The target was a bacterial KTSC domain-containing protein.

Target sequence: MKEIESYKLGKVQVTISETEKENKLLVECFDGEYKSDFMVSKYEYENYRRLMNQRITRAFSGESDGD

Starting nanobody, numbered sequentially along the chain: QVQLQESGGGLVQAGGSLRLSCTTSGLTSSDYILSWFRQAPGEEREFVGAILVRDGLIDYADSVKGRFTISRDNAKNTFYLQMNSLKTEDTAVYYCAALKLSSSLDDDDYFYWGQGTQVTVSS

Computed backbone of the complex, before any changes:
Amino acid sequence: MKEIESYKLGKVQVTISETEKENKLLVECFDGEYKSDFMVSKYEYENYRRLMNQRITRAFSGESDGD
Amino acid sequence: QVQLQESGGGLVQAGGSLRLSCTTSGLTSSDYILSWFRQAPGEEREFVGAILVRDGLIDYADSVKGRFTISRDNAKNTFYLQMNSLKTEDTAVYYCAALKLSSSLDDDDYFYWGQGTQVTVSS
Repeated sequence: MKEIESYKLGKVQVTISETEKENKLLVECFDGEYKSDFMVSKYEYENYRRLMNQRITRAFSGESDGD
Repeated sequence: QVQLQESGGGLVQAGGSLRLSCTTSGLTSSDYILSWFRQAPGEEREFVGAILVRDGLIDYADSVKGRFTISRDNAKNTFYLQMNSLKTEDTAVYYCAALKLSSSLDDDDYFYWGQGTQVTVSS
């Protein structure tokens, strides 16, 4: 779909694209070895960017994050 | 049904403090962002701060950082905004809001709002 934004969060490349659903965005994340894709609402994207980015960062480290 | 009810608004002099409360009901999981927004007359609603319920992660608008503090009391289903060092620019109706986080294309997105509480900061 149409890319609307691309940026880095540490080692994670984040690409955000429109989907066929008006209120849904596709977030594609890649840290050089692992890919993870998920959906977010435009509400989250428009209103909670810093929290959304913290969720992404945690997803790439959260499974081992007893540290 | 998710319901949000704000309280604690009022009239306060600049430099003063207020604590707003948001009582929540109907949150059936931890998959929410709880937020405070505010709206002054003739302006669009403005983000103030938010907490990610599952993780406890907190964010604030730059204009309030260092002056406002968000906290929760899970036992009381209550979400707080402590406002210190208030300025006349903080005058607004303050809204509590809840966004249910979506994890798939097929999930409905729900953004719930309280009715608002007036905060008036006089000089």

All structures and binding effects described here were predicted by computation, not measured.

## Mutant 1

With Ala50→Tyr, predicted binding fell sharply. Ala50, in CDR2, had packed against the target's helical Tyr48, whereas the mutant could not be placed on the target with confidence. The site probably had no room for an aromatic ring.

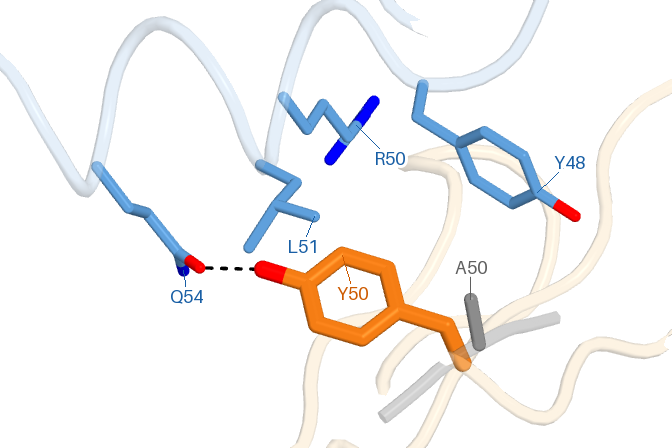
Ala50→Tyr near target Tyr48, Arg50, Leu51 and Gln54, with the old side chain gray, the new one orange and target residues blue. Only one of the repeated predictions is pictured each time, with dashes for its possible hydrogen bonds; the discussion ignores those that don't recur across predictions.

## Mutant 2

The Ser35→His/Leu57→Ala mutant's engagement with the target likely weakened greatly. Ser35 (CDR1) had hydrogen-bonded to and packed against target Tyr48, and Leu57 (CDR2) had rested on target Gln54. No reliable complex emerged. Either crowding by histidine or lost leucine packing could have been responsible.

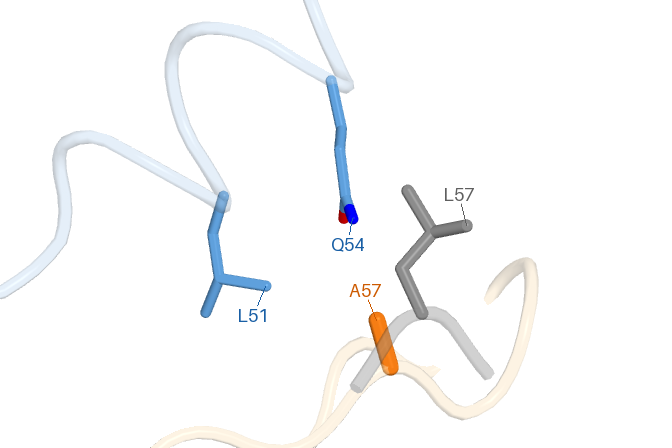
Leu57→Ala near target Leu51 and Gln54.

## Mutant 3

The predicted change in binding for Asp108→Glu was an increase. Neither side chain at this CDR3 position made steady target contact, but binder Asp106 gained a salt bridge to target Lys21, suggesting an indirect effect on the loop. This mutant became the current lead.

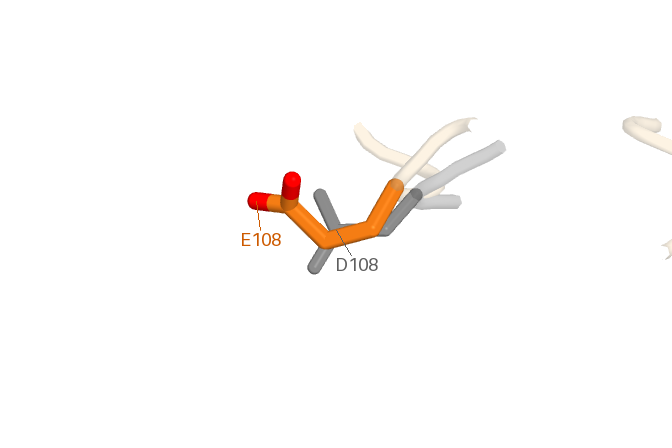
Asp108→Glu, with no target residue near enough to be drawn.

## Mutant 4

Where Leu105→Ala/Asp106→Asn was introduced, predicted affinity slipped below that of the current lead. In CDR3, Leu105 had covered target Thr19, Glu20, Lys21, Lys24 and Met39, whereas alanine reached only Lys21. Neutral Asn106 lost the salt bridge to Lys21, and binder Asp109 stopped packing on Lys24. Either mutation could have contributed.

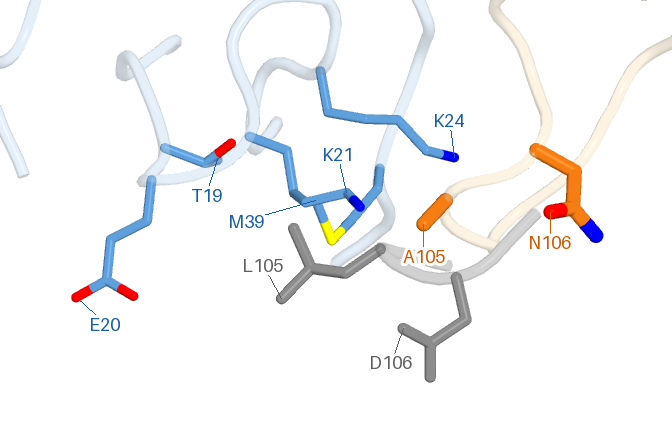
Leu105→Ala/Asp106→Asn near target Thr19, Glu20, Lys21, Lys24 and Met39.

## Mutant 5

For Leu99→Ile/Asp109→Thr, both in CDR3, the modelled consequence for complex formation was a loss. Ile99 kept leucine's packing on target Tyr43 and Tyr48 but not on Glu44. Asp109 had hydrogen-bonded to target Asn23, formed a salt bridge with Lys24 and packed on Lys24 and Tyr43; uncharged threonine only packed on Ser41. New contacts elsewhere, to target Gln54 and Met39, apparently did not compensate.

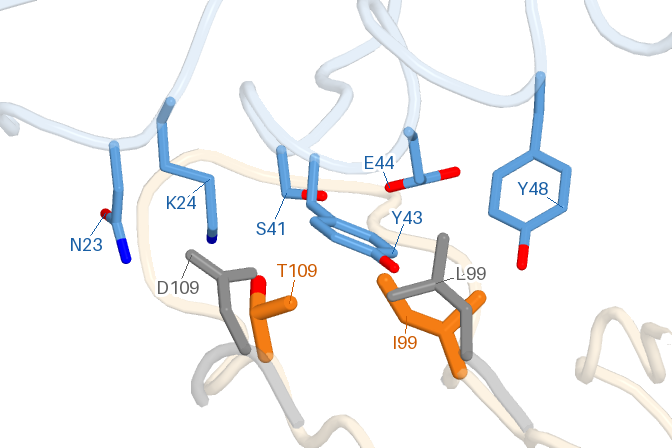
Leu99→Ile/Asp109→Thr near target Asn23, Lys24, Ser41, Tyr43, Glu44 and Tyr48.

## Mutant 6

With Ser103→Asn/Leu105→Phe, predicted binding went down. Either residue at CDR3 position 103 only grazed target Met39. Phe105 retained most of leucine's contacts and added a backbone hydrogen bond to target Lys21, but lost Lys24. The flat ring may have fitted less well, although neither mutation was tested alone.

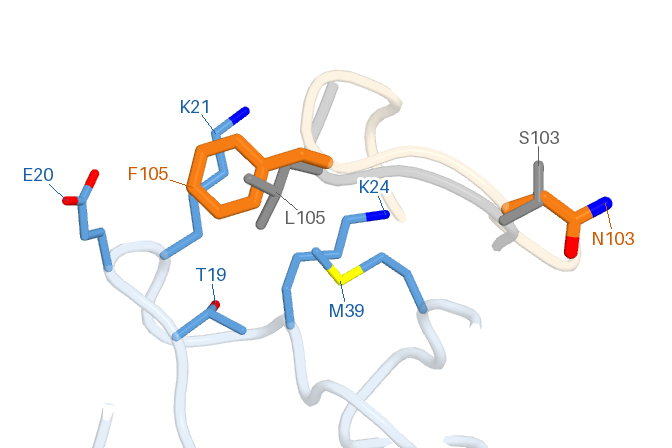
Ser103→Asn/Leu105→Phe near target Thr19, Glu20, Lys21, Lys24 and Met39.

## Mutant 7

The Leu57→Asn/Leu101→Gly mutant's hold on the target likely faded markedly. Leu57 had packed on target Gln54 and Arg58, while Leu101 (CDR3) had only brushed Glu44 and Arg55. The mutant's placement was uncertain. Asparagine offered less nonpolar surface, and glycine may have loosened CDR3.

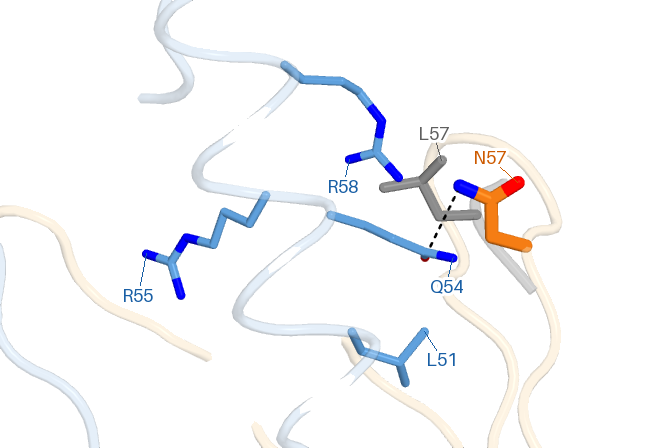
Leu57→Asn near target Leu51, Gln54, Arg55 and Arg58.

## Mutant 8

The computed change in binding for Leu105→Ala alone was a large decrease. Alanine kept no steady contact with leucine's target patch, and both the Asp106 salt bridge to target Lys21 and the Asp109 packing on target Lys24 disappeared. Leu105 thus appeared to anchor this part of CDR3. The contacts did not establish why mutant 4, which also carried Asn106, suffered less.

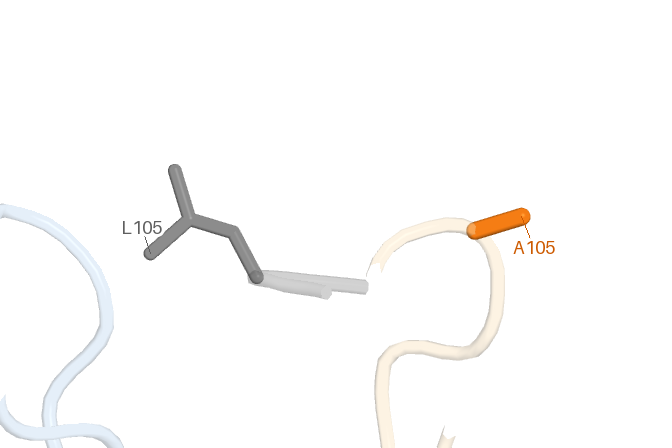
Leu105→Ala, with the earlier binder laid onto the new pose and no target residue near enough to be drawn.

## Mutant 9

Where Asp59→Met/Asp109→Glu was introduced, predicted affinity dropped steeply. Asp59 (CDR2) had formed a salt bridge with target Arg50 and packed on Arg50 and Leu51. Methionine removed that charge, while glutamate lengthened the side chain that had paired with target Lys24. No dependable binding mode was found, leaving the two effects unresolved.

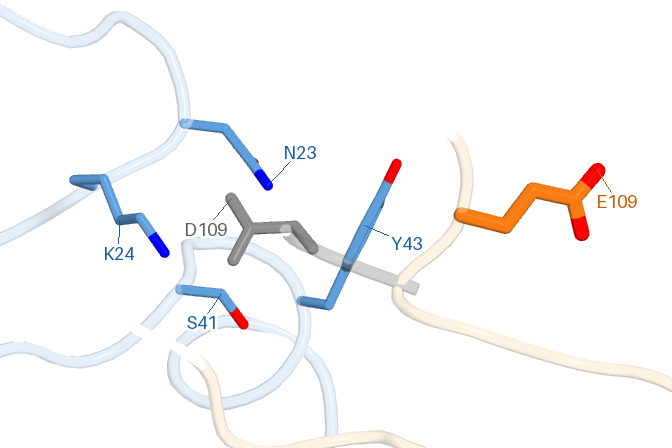
Asp109→Glu, laid onto the earlier design's pose, near target Asn23, Lys24, Ser41 and Tyr43.

## Mutant 10

Asp59→Glu/Leu101→Val meant a large predicted loss in complex formation, and the mutant had no well-defined placement. Glutamate preserved the charge facing target Arg50, so aspartate's shorter reach may have mattered. Alternatively, β-branched valine may have disturbed CDR3, even though Leu101 had scarcely met the target.

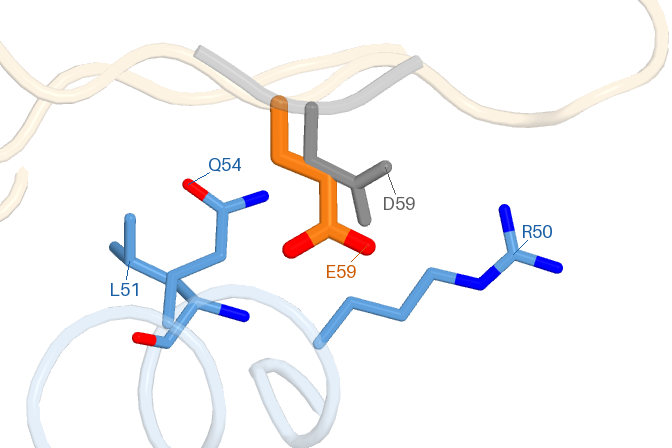
Asp59→Glu near target Arg50, Leu51 and Gln54.

## Mutant 11

With Leu105→His, modelled binding went down substantially. Leucine's broad packing gave way to glancing contacts with target Lys21, Lys24 and Met39. A polar ring was presumably a poor match for methionine and the aliphatic stems of the lysines.

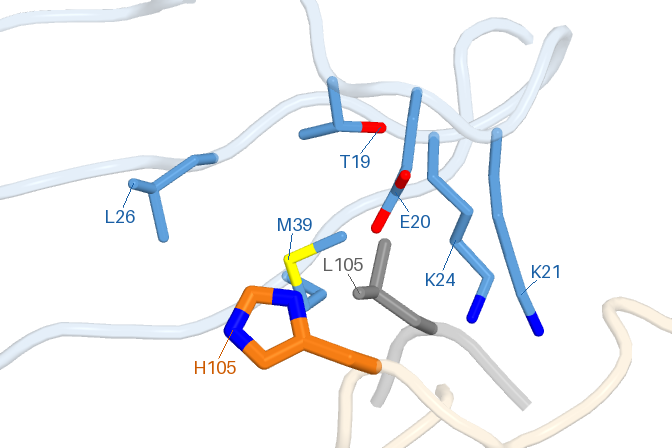
Leu105→His near target Thr19, Glu20, Lys21, Lys24, Leu26 and Met39.

## Mutant 12

The Phe111→Leu mutant's engagement with the target likely remained about steady. This CDR3 position kept its packing on target Tyr43 but lost Tyr48. Binder Phe37, Asp106 and Asp109 also lost contacts with target Asn47, Lys21 and Tyr43, respectively. The aromatic ring seemed dispensable, but the current lead was unchanged.

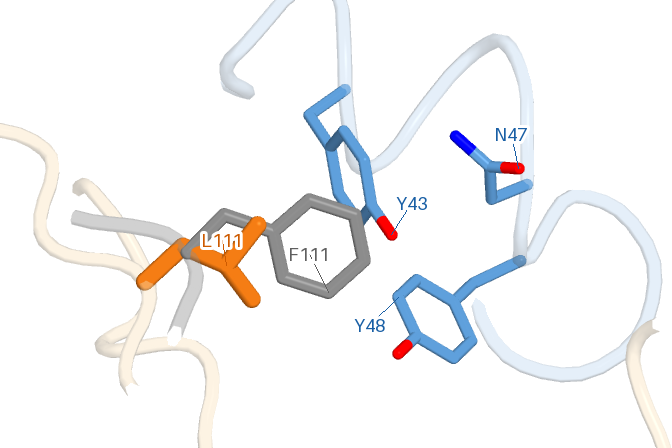
Phe111→Leu near target Tyr43, Asn47 and Tyr48.

## Mutant 13

The predicted change in binding for Ala50→Met/Leu99→Asn was a large decrease, with no trustworthy model of the complex. Both original residues had packed on target Tyr48, and Leu99 also on Tyr43 and Glu44. Methionine may have overfilled the site, as suspected for tyrosine, or polar asparagine may have suited the aromatic surface poorly.

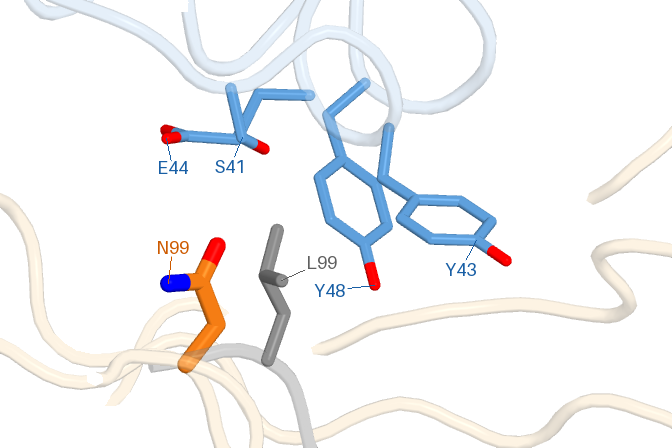
Leu99→Asn near target Ser41, Tyr43, Glu44 and Tyr48.

## Mutant 14

Where Leu101→Lys/Phe111→Leu was introduced, predicted affinity climbed. Lys101 replaced a marginal contact with packing and a salt bridge to target Glu44, despite lying near the like-charged target Arg55. Leu111 again packed only on Tyr43. Elsewhere, binder Ile58 gained a backbone hydrogen bond to target Gln54, while some packing on Leu51, Asn47 and Lys24 was lost. Because Phe111→Leu alone had been roughly neutral, lysine probably supplied the gain. The current lead now carried both mutations along with Glu108.

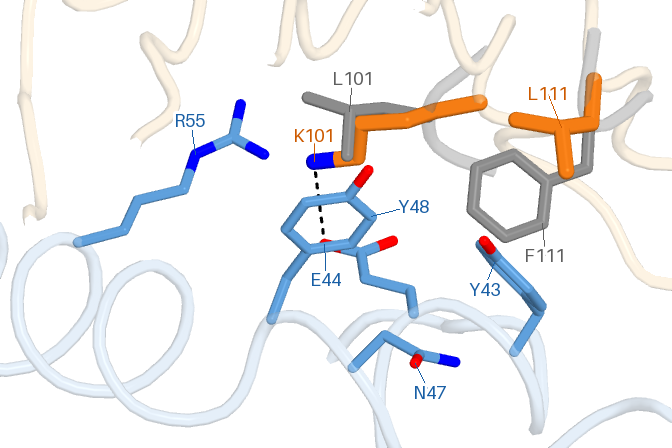
Leu101→Lys/Phe111→Leu near target Tyr43, Glu44, Asn47, Tyr48 and Arg55.

## Mutant 15

For Ser35→Gly/Asp59→Leu, the computed consequence for complex formation was a large loss, and the binder could not be positioned reliably. Glycine lacked the hydroxyl with which serine could bond to target Tyr48, and leucine could not form aspartate's salt bridge with target Arg50. Either deficit might have accounted for the result.

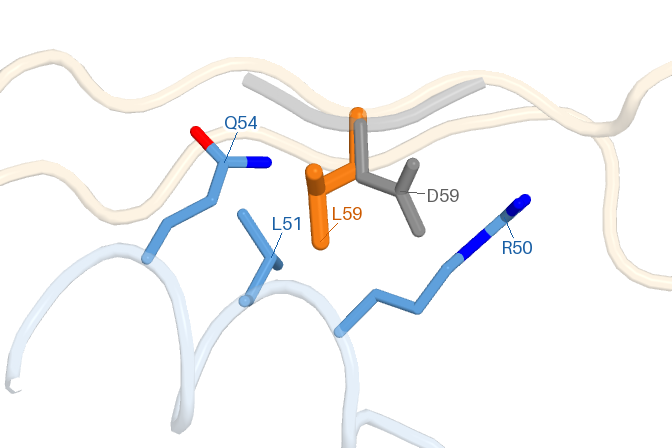
Asp59→Leu, laid onto the earlier design's pose, near target Arg50, Leu51 and Gln54.

## Mutant 16

With Ser30→Gly/Asp106→Asn, predicted binding went up. Position 30 (CDR1) made no steady target contact before or after. Asp106 had by now only skimmed target Lys21 and Lys24, and asparagine skimmed Lys21. Elsewhere, binder Asp31 gained a salt bridge to target Arg55, binder Arg54 ceased to crowd that same positive charge, and Ser103 formed a backbone-to-backbone hydrogen bond with target Met39, although Ser102 lost its bond to Lys24. The benefit seemed indirect and could not be assigned to either mutation. Both were carried into the current lead.

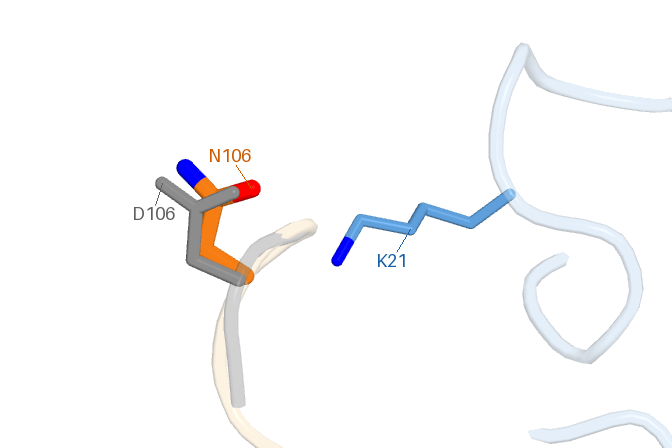
Asp106→Asn near target Lys21.

## Mutant 17

The Lys101→Phe mutant's engagement with the target likely diminished greatly. Phenylalanine lost the salt bridge to target Glu44 and made only slight contact with Glu44 and Arg55. Binder Asp31 and Asp55 also lost their salt bridges to target Arg55, and a regained one between Asp109 and target Lys24 did not make up for this. The result supported a role for positive charge at position 101.

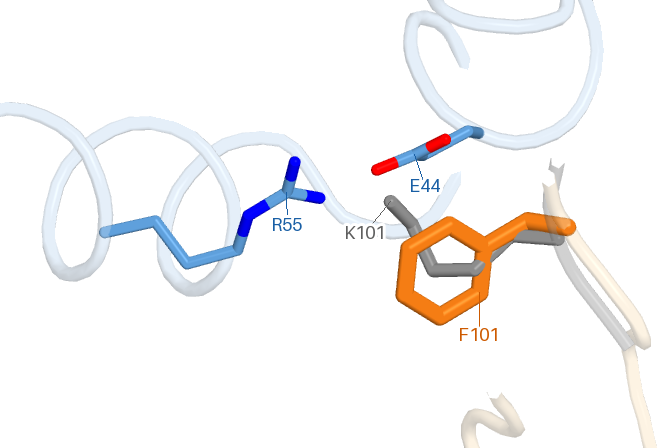
Lys101→Phe near target Glu44 and Arg55.

## Final design and target preferences

The best design was mutant 16, carrying Ser30→Gly/Leu101→Lys/Asp106→Asn/Asp108→Glu/Phe111→Leu. It was predicted to bind far better than the starting nanobody, with a confidently modelled interface.

Final sequence: QVQLQESGGGLVQAGGSLRLSCTTSGLTSGDYILSWFRQAPGEEREFVGAILVRDGLIDYADSVKGRFTISRDNAKNTFYLQMNSLKTEDTAVYYCAALKKSSSLNDEDYLYWGQGTQVTVSS

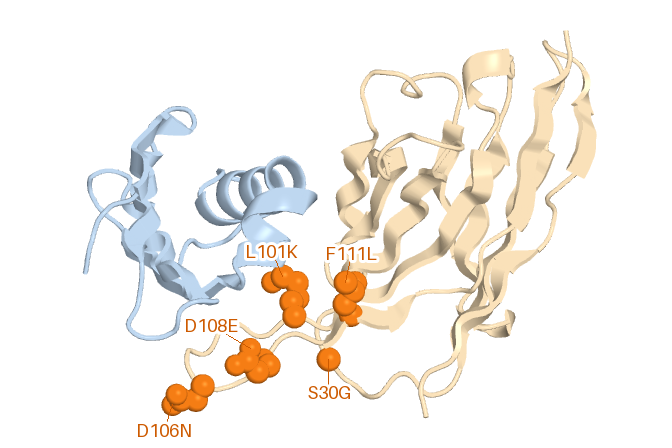
The final complex, with the target pale blue, the binder pale orange and side chains that differ from the start as orange spheres.

The predictions favored a close fit around target Tyr48, provided by small binder residues, Ser35 and Ala50, and nonpolar Ile33, Phe37, Phe47 and Leu99. Leucine at binder position 111 sufficed against target Tyr43. Binder Leu52 and Leu57 covered the helical surface from target Leu51 to Arg58, and Leu105 outperformed every tested alternative on the loop and strand patch around target Lys21, Lys24 and Met39.

They also favored complementary charges: binder Lys101 against target Glu44, Asp59 and Asp62 against target Arg50, and Asp31 and Asp55 against target Arg55. Binder positions 30, 106 and 108, with little or no contact in the final design, could vary and may have helped indirectly.

The clearest changes to avoid, by prediction, were a bulky ring at binder position 50, a small or polar residue at 105, and phenylalanine in place of Lys101. Replacements of Ser35, Leu57, Asp59, Leu99 and Asp109 always accompanied weaker predicted binding, but were tested only in pairs, so their individual importance remained uncertain.